Researcher: What surface of elongation factor P hydroxylase does this nanobody cover?

Modeller: Mostly loops bearing acidic and aromatic side chains, with parts of neighbouring strands and helices. All structures and binding effects here are computed, not measured.

Researcher: The target is: MTHQYQQLIELFHQCFYHDYKTRLVAGTDEPYYQPAQTQPAQTQPAQTQPAHTPEDDHQIVFAHGFFASALHEIAHWCIAGEQRRQQFDYGYWYEPDGRSAAQQAEFEHVERKPQALEWLFSLCAGVPFQVSVDNLGGIEVSRNEFTKAVQEQLHHYIINGLPTRAEAFARALADYYQQPWPASTITTWDNI

The starting nanobody is: QVQLVETGGGSVQAGDSLTLSCAASERISTFSSIGWYRQVPGKEREPVAALLRRTGRKNYADSVEGRFTISRDNAKNTMYLRMSSLKPEDTAVYYCAAFRRIEPDDVLDYWGQGTQVTVSS

A model of the two together, with the target as the first chain:
């Protein structure tokens, strides 16, 4: 089955548009989150508001039409609380000279949960997954160690429960792409 | 004006490796993202790989994940696409691209002229 990002957009909207007024949008550059840009309130009742426009919706903009970029941004969105979803977000991890050891550790700590969800989505879509941990200015923490941390987080989610939006989307993916639901044994390699 | 010049295309056999290069007339570290696209005749141009400045994240089309690697060399002002385990399906014209964000929804794009990659079975 061909993996086209347009299908992800359709699945995302089917899952979430009605309840969250949020659209998934292919961008031409770096990803970002744009909260709804509602015009100032008028004295009119809500039923007399102008016809709905794209600016009335929250937007998750993913990079360059990449399928994996969409999964990554959806994973972050699934973790973001209601207050975070009201704020513009460009991402804050850029360091011109590379991340320090402390900054790299914080990056890896913050990224563990979203990348675990991205891994789940990738399994449910039947696409390959690799962690994103690059650091141009410093010695990279072992990719294997970060992968293990993300895998442990995924195992935790499978055993103890997923964020509600993440489970809904993962199940929609698995149903559409005809993939099995990941078993808990997929993440028990720490018994080796 | 930003100019991008691809080199390194050619004909190879399935399973071979090939590295594409793209030299830029401006510092590539100043673009918001850089990447490679490809186009098969009669189809739309599709993204292959990109490097995002803000996060350092590399993205790949799922069809090339694990086989292709995007990289850059800021000193040489050059970006690369290392392609390994090439398949006949990778046959296309490959374009390097660079993007400059003016506003969140306003992006300037710059393109090379393209280089042909042909993979025979």
């Amino acid at each position: 089955m061909t993996h086209q990002y347009q299908q992800l957009i359709e699945l995302f909207h089917q899952c979430f548009y009605h309840d969250y007024k949020t659209r998934l949008v292919a961008g031409t550059d770096e990803p970002y989150y744009q909260p709804a840009q509602t015009q100032p309130a008028q004295t009119q009742p809500a039923q007399t508001q102008p016809a709905h426009t794209p600016e009335d919706d929250h937007q998750i903009v993913f990079a360059h039409g990449f399928f994996a970029s969409a999964l990554h941004e959806i994973a972050h969105w699934c973790i973001a609380g209601e207050q975070r979803r009201q704020q513009f977000d460009y991402g804050y991890w850029y360091e011109p000279d590379g991340r320090s050891a402390a900054q790299q550790a914080e990056f890896e700590h913050v990224e563990r949960k979203p990348q675990a969800l991205e891994w789940l989505f990738s399994l449910c879509a039947g696409v390959p997954f690799q962690v994103s941990v690059d650091n141009l200015g410093g010695i990279e923490v072992s990719r294997n160690e970060f992968t293990k941390a993300v895998q442990e987080q995924l195992h935790h989610y499978i055993i103890n429960g997923l964020p509600t939006r993440a489970e809904a989307f993962a199940r929609a993916l698995a149903d559409y792409y005809q993939q099995p639901w990941p078993a808990s044994t997929i993440t028990t390699w720490d018994n080796i | 004006q930003v100019q991008l010049v691809e080199t390194g295309g050619g004909s190879v056999q399935a399973g071979d490796s090939l590295t594409l290069s793209c030299a830029a007339s401006e510092r590539i570290s100043t673009f918001s993202s850089i990447g490679w696209y490809r186009q098969v005749p009669g189809k739309e141009r599709e993204p292959v790989a990109a490097l995002l400045r803000r996060t350092g994240r590399k993205n790949y089309a799922d069809s090339v994940e694990g086989r292709f690697t995007i990289s850059r060399d800021n000193a040489k002002n050059t970006m690369y696409l290392r392609m390994s385990s090439l398949k006949p399906e990778d046959t296309a014209v490959y374009y390097c691209a660079a993007f400059r964000r003016i506003e969140p929804d306003d992006v300037l794009d710059y393109w090379g002229q393209g280089t042909q990659v042909t993979v025979s079975s």

Numbering is sequential along each chain, and the best design so far is the template. What about changing S to D at position 32, S to G at 33, L to Y at 52 and R to K at 53?

Modeller: That mutant is a far poorer predicted binder, with no reliable placement. In the template, both CDR1 serines hydrogen-bond to target D29, and binder S33 also bonds to target H64. An aspartate may repel that acidic loop, but no change is isolated.

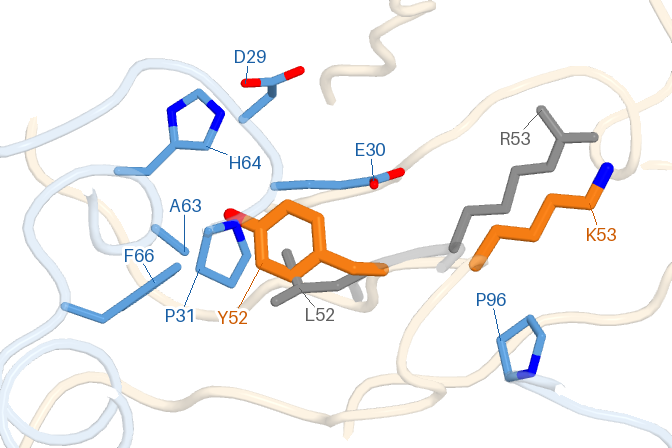
L to Y at 52 and R to K at 53 near target D29, E30 and P31, with old side chains gray, new ones orange and target residues blue. In every panel, a dashed line is a polar contact in that particular model; the discussion ignores those that don't recur across predictions.

Researcher: And I to V at position 28?

Modeller: Predicted affinity hardly moves. Neither side chain at this CDR1 position keeps a lasting contact with the target.

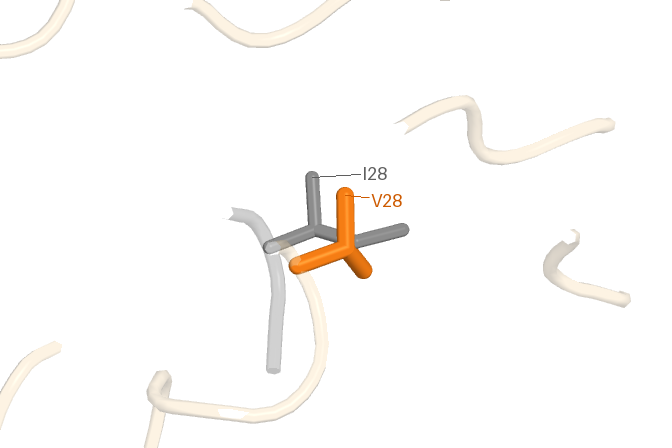
I to V at 28, with no target residue close enough to draw.

Researcher: What does T to S at position 55 do?

Modeller: It is predicted to be helpful and enters the template. This CDR2 residue grazes target E30 and R99, and as serine also brushes F107 and D134. Such faint contacts don't explain the gain.

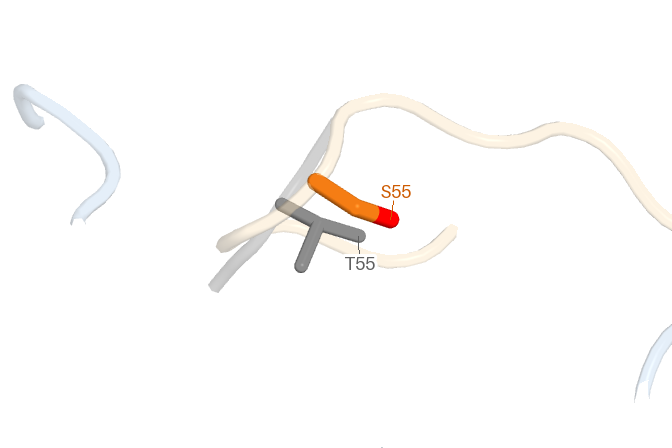
T to S at 55, with no target residue near enough to show.

Researcher: How about S to H at 32, S to D at 33, L to Y at 51 and R to P at 101?

Modeller: Predicted affinity decreases sharply, and no dependable pose emerges. Binder L51 normally rests against target L136, while R101 in CDR3 forms a salt bridge with target D29. Losing that charge along with the serine hydroxyls plausibly undermines the hold on the acidic loop.

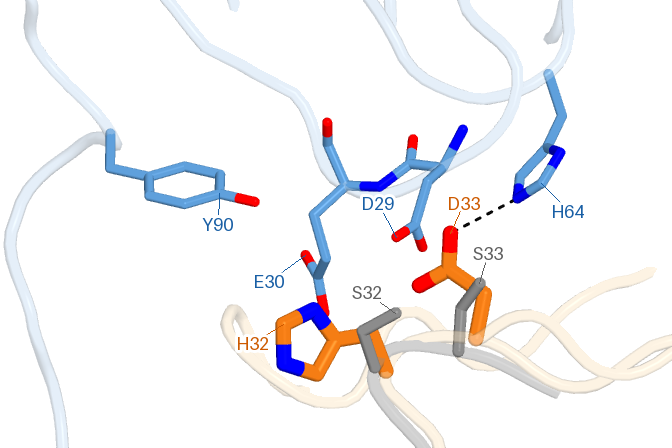
S to D at 33 and S to H at 32 near target D29, E30 and H64.

Researcher: And R to K at position 53 alone?

Modeller: It is predicted to be harmless, though the template stays. Lysine keeps the backbone hydrogen bond to target E30 and still lies against Y94, so either long, basic side chain seems to serve.

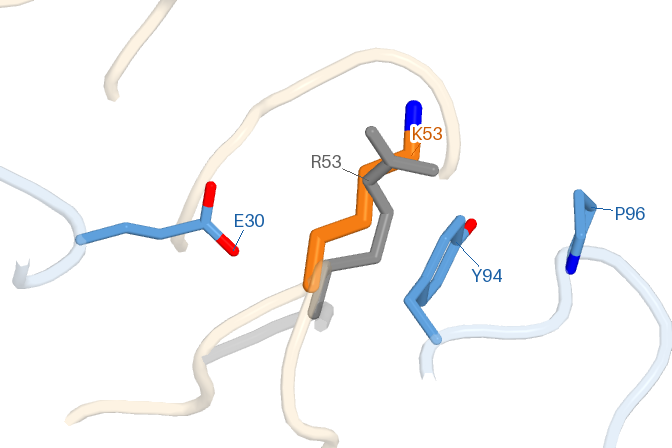
R to K at 53 beside target E30, Y94 and P96.

Researcher: What about R to F at position 54?

Modeller: This mutant is predicted to bind worse. Phenylalanine retains the backbone bond and contact with target E30 but loses Y90 and Y94, and binder S32 and R101 shed contacts too. A flexible, positive side chain probably suits this acidic, tyrosine-lined spot better than a rigid ring.

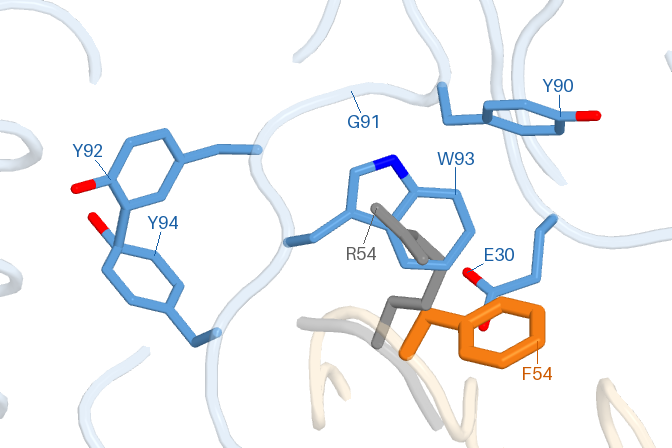
R to F at 54 near target E30, Y90 and Y94.

Researcher: What about T to S at 30, D to P at 105, D to E at 106 and D to E at 109?

Modeller: Predicted affinity increases, and all four join the template. Binder positions 30 and 106 make no stable contact, 105 still skims target Y32, and 109 now grazes target T28. Binder P104 actually loses its backbone bond to target Y32. Proline might stiffen CDR3, but the contacts don't account for the gain and no single change can take credit.

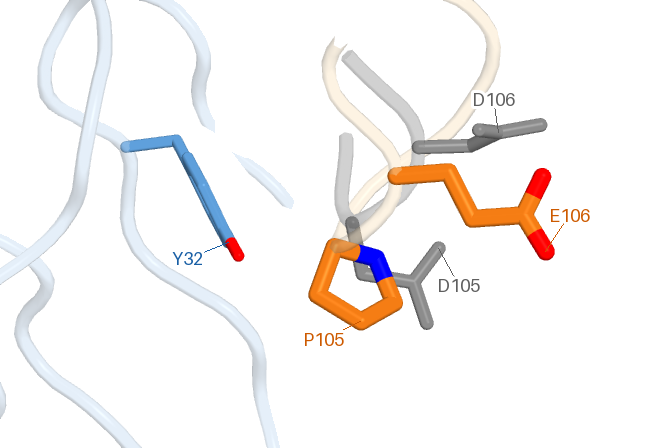
D to P at 105 and D to E at 106 near target Y32.

Researcher: And S to D at position 29?

Modeller: The mutant is predicted to bind about as well, so the template stands. This CDR1 position stays clear of the target, although a salt bridge appears between binder R72 and target D97.

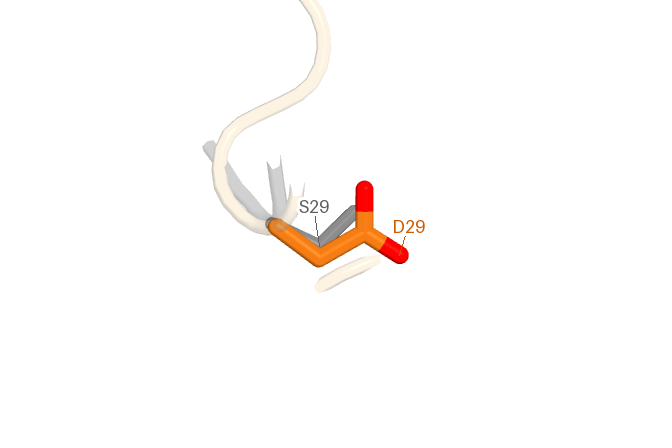
S to D at 29, with no target residue within drawing range.

Researcher: Take R to E at 53, F to H at 99, P to K at 105 and V to F at 107.

Modeller: Together they are predicted to be very harmful. Binder positions 99, 105 and 107 find new contacts, but 99 leaves target H64. Binder positions 33, 53 and 54 also lose their backbone bonds to target D29 or E30. I suspect those bonds outweigh the additions.

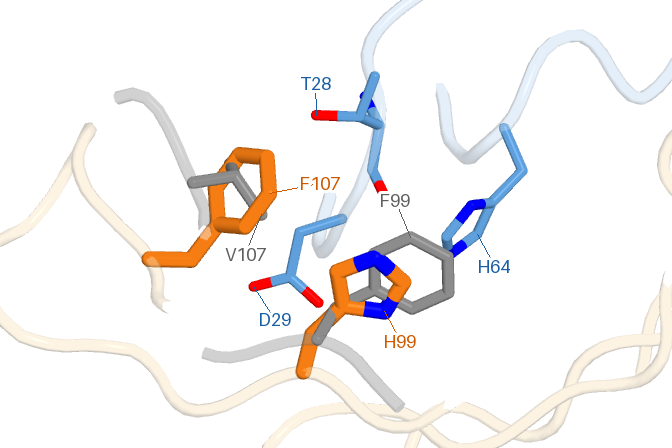
F to H at 99 and V to F at 107 near target T28, D29 and H64.

Researcher: What happens with L to P at 51, L to P at 52, N to S at 59 and R to E at 101?

Modeller: The result is a much poorer predicted binder whose position is uncertain. In the template, binder L52 nestles against target E30, P31 and A63. Adjacent prolines could distort CDR2, and glutamate puts a negative charge where arginine pairs with target D29. Either might be responsible.

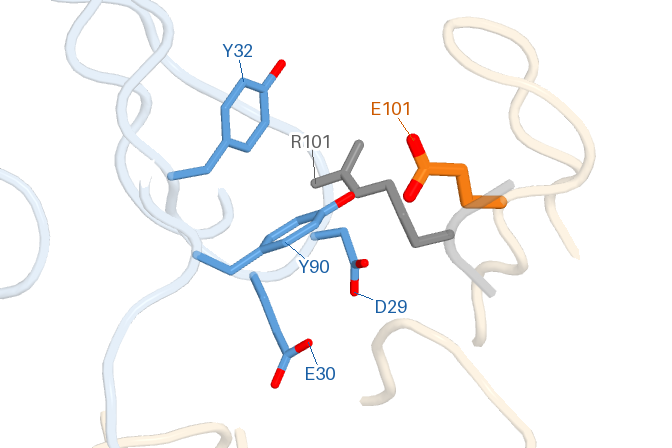
R to E at 101, overlaid on the template's pose, near target D29, E30, Y32 and Y90.

Researcher: And S to Y at position 33?

Modeller: Predicted affinity decreases steeply. Tyrosine leans on target D29, but the serine's hydrogen bonds to D29 and H64 vanish, and binder A50 loses touch with target H64. The site apparently needs a small polar side chain.

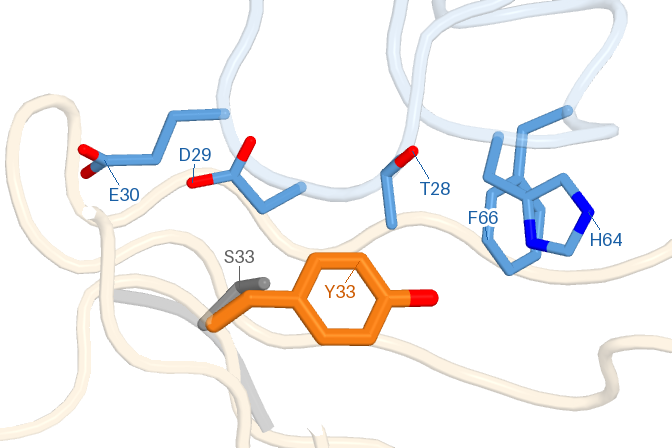
S to Y at 33 among target D29, H64 and F66.

Researcher: What about N to A at position 59?

Modeller: It is predicted to be harmful. Both side chains touch target F66, so the contacts alone don't say why. Alanine may simply cover less of the ring.

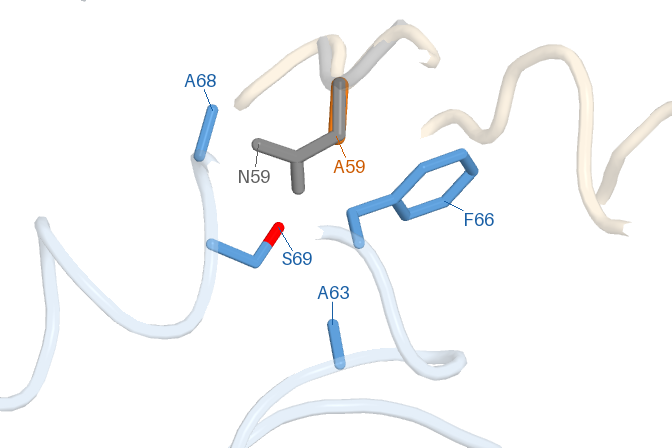
N to A at 59 beside target F66, A68 and S69.

Researcher: How about S to T at 55, I to V at 102, E to T at 103 and P to V at 104?

Modeller: Predicted affinity is essentially level, and the template is kept. Binder position 55 remains peripheral, while 102 and 103 make no lasting contact. Valine at 104 holds target Y32 and F88 but loses Y90, which gains a hydrogen bond from binder R101. Small effects may be cancelling.

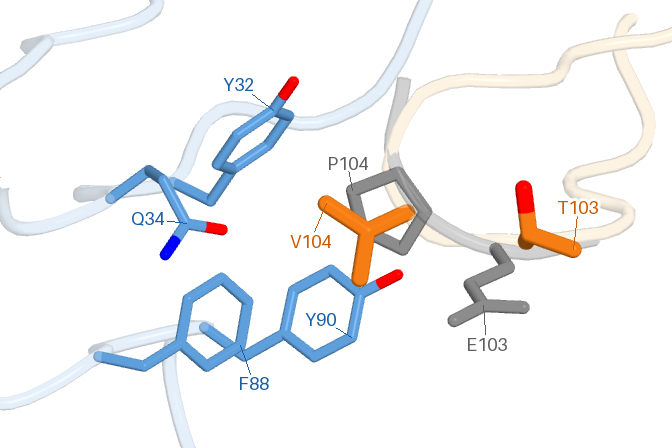
P to V at 104 and E to T at 103 near target Y32, F88 and Y90.

Researcher: And R to K at position 101?

Modeller: That is predicted to be harmless, without displacing the template. Lysine gives up the bond to target E30's backbone and the contact with Y32, but forms salt bridges with D29 and E30 and touches Y90. Positive charge seems to be what matters.

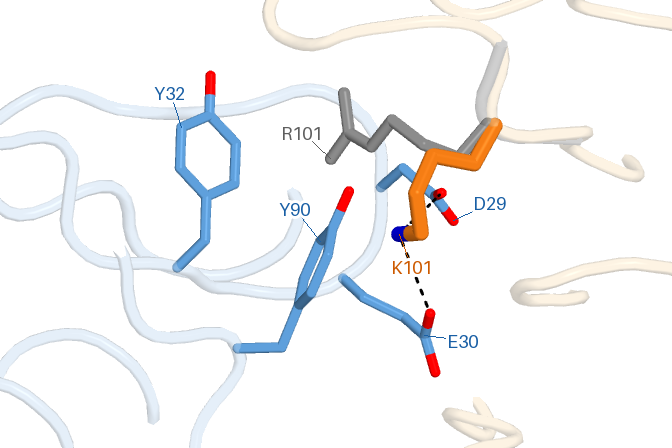
R to K at 101 near target D29, E30, Y32 and Y90.

Researcher: What about S to D at 32, S to R at 33, R to Y at 54 and P to V at 104?

Modeller: This mutant is predicted to bind far worse and has no convincing pose. It removes the serine hydroxyls that bond to target D29 and binder R54's salt bridge with target E30. Valine at 104 is tolerated in another combination, so the other changes are likelier causes.

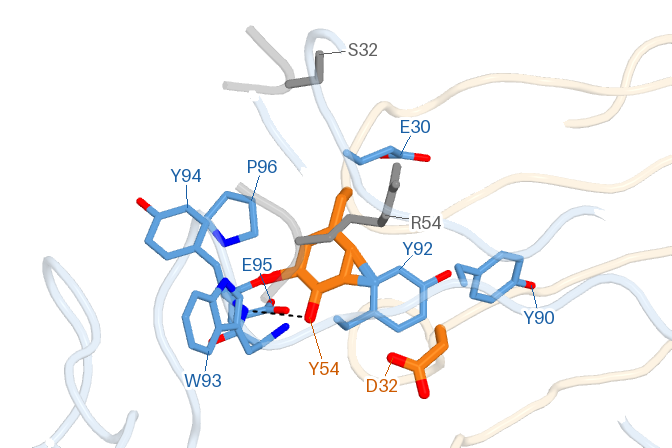
R to Y at 54 and S to D at 32 near target E30, Y90 and Y94.

Researcher: And S to Q at 55, R to G at 57, N to G at 59 and F to S at 99?

Modeller: Predicted affinity decreases greatly, and the nanobody shifts. Binder R57 normally forms a salt bridge with target E118 and hydrogen bonds with H72, S132 and A68's backbone, all lost with glycine. Binder position 59 now only skims target F66, and 99 lets go of target D29 and H64. Glutamine's new bond to target E73 evidently cannot compensate.

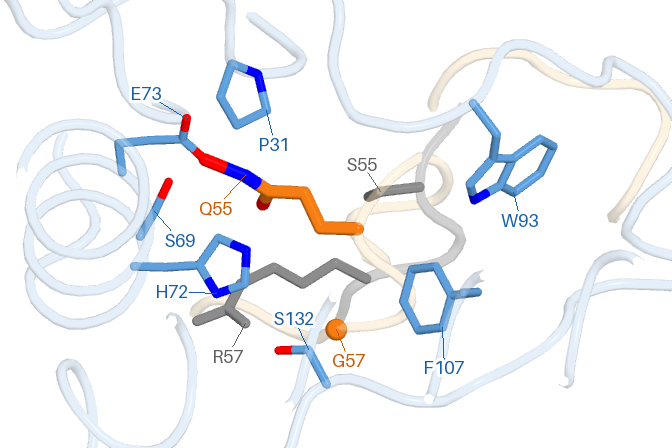
S to Q at 55 and R to G at 57 near target H72, E73 and S132.

Researcher: What does N to L at position 59 do?

Modeller: It is neither a better nor a poorer predicted binder, so asparagine stays. Leucine touches target F66 and also S69. Given the alanine result, size appears more important here than polarity.

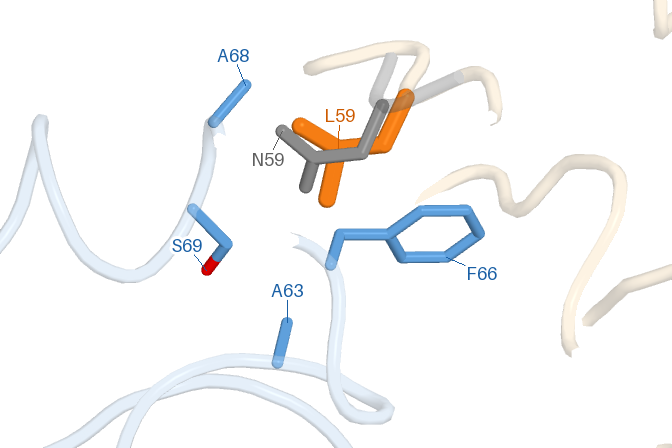
N to L at 59 beside target F66 and S69.

Researcher: Which design comes out best?

Modeller: The template with serine at 30 and 55, proline at 105 and glutamate at 106 and 109. It is a far better predicted binder than the start, with a moderately confident interface.

Its sequence is: QVQLVETGGGSVQAGDSLTLSCAASERISSFSSIGWYRQVPGKEREPVAALLRRSGRKNYADSVEGRFTISRDNAKNTMYLRMSSLKPEDTAVYYCAAFRRIEPPEVLEYWGQGTQVTVSS

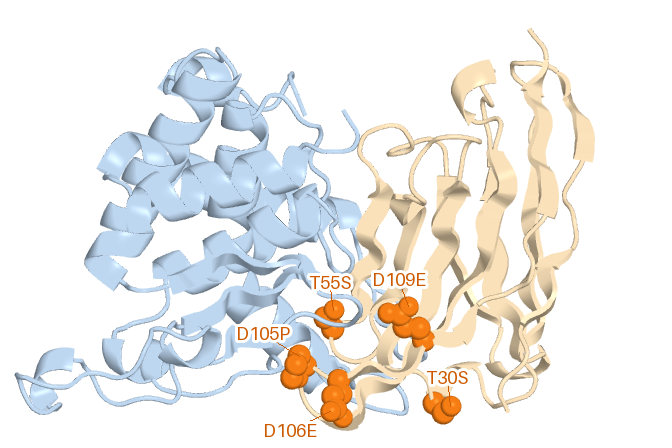
The final complex, with the target pale blue, the binder pale orange and side chains differing from the start as orange spheres.

Researcher: So what does this target want from a binder?

Modeller: The predictions favor a hydrogen-bonded hold on target D29 and E30, using serine at binder 33, arginine at 54, and arginine or lysine at 53 and 101. They favor asparagine or leucine at binder 59 against target F66. Binder S32, L52, R57 and F99 also carry the interface, though they are changed only in groups. The predicted gains come from the margins, around an intact core. The predictions disfavor aromatic rings at binder 33 or 54, alanine at 59, and combinations that strip core side chains or put acids beside the target's acidic loop.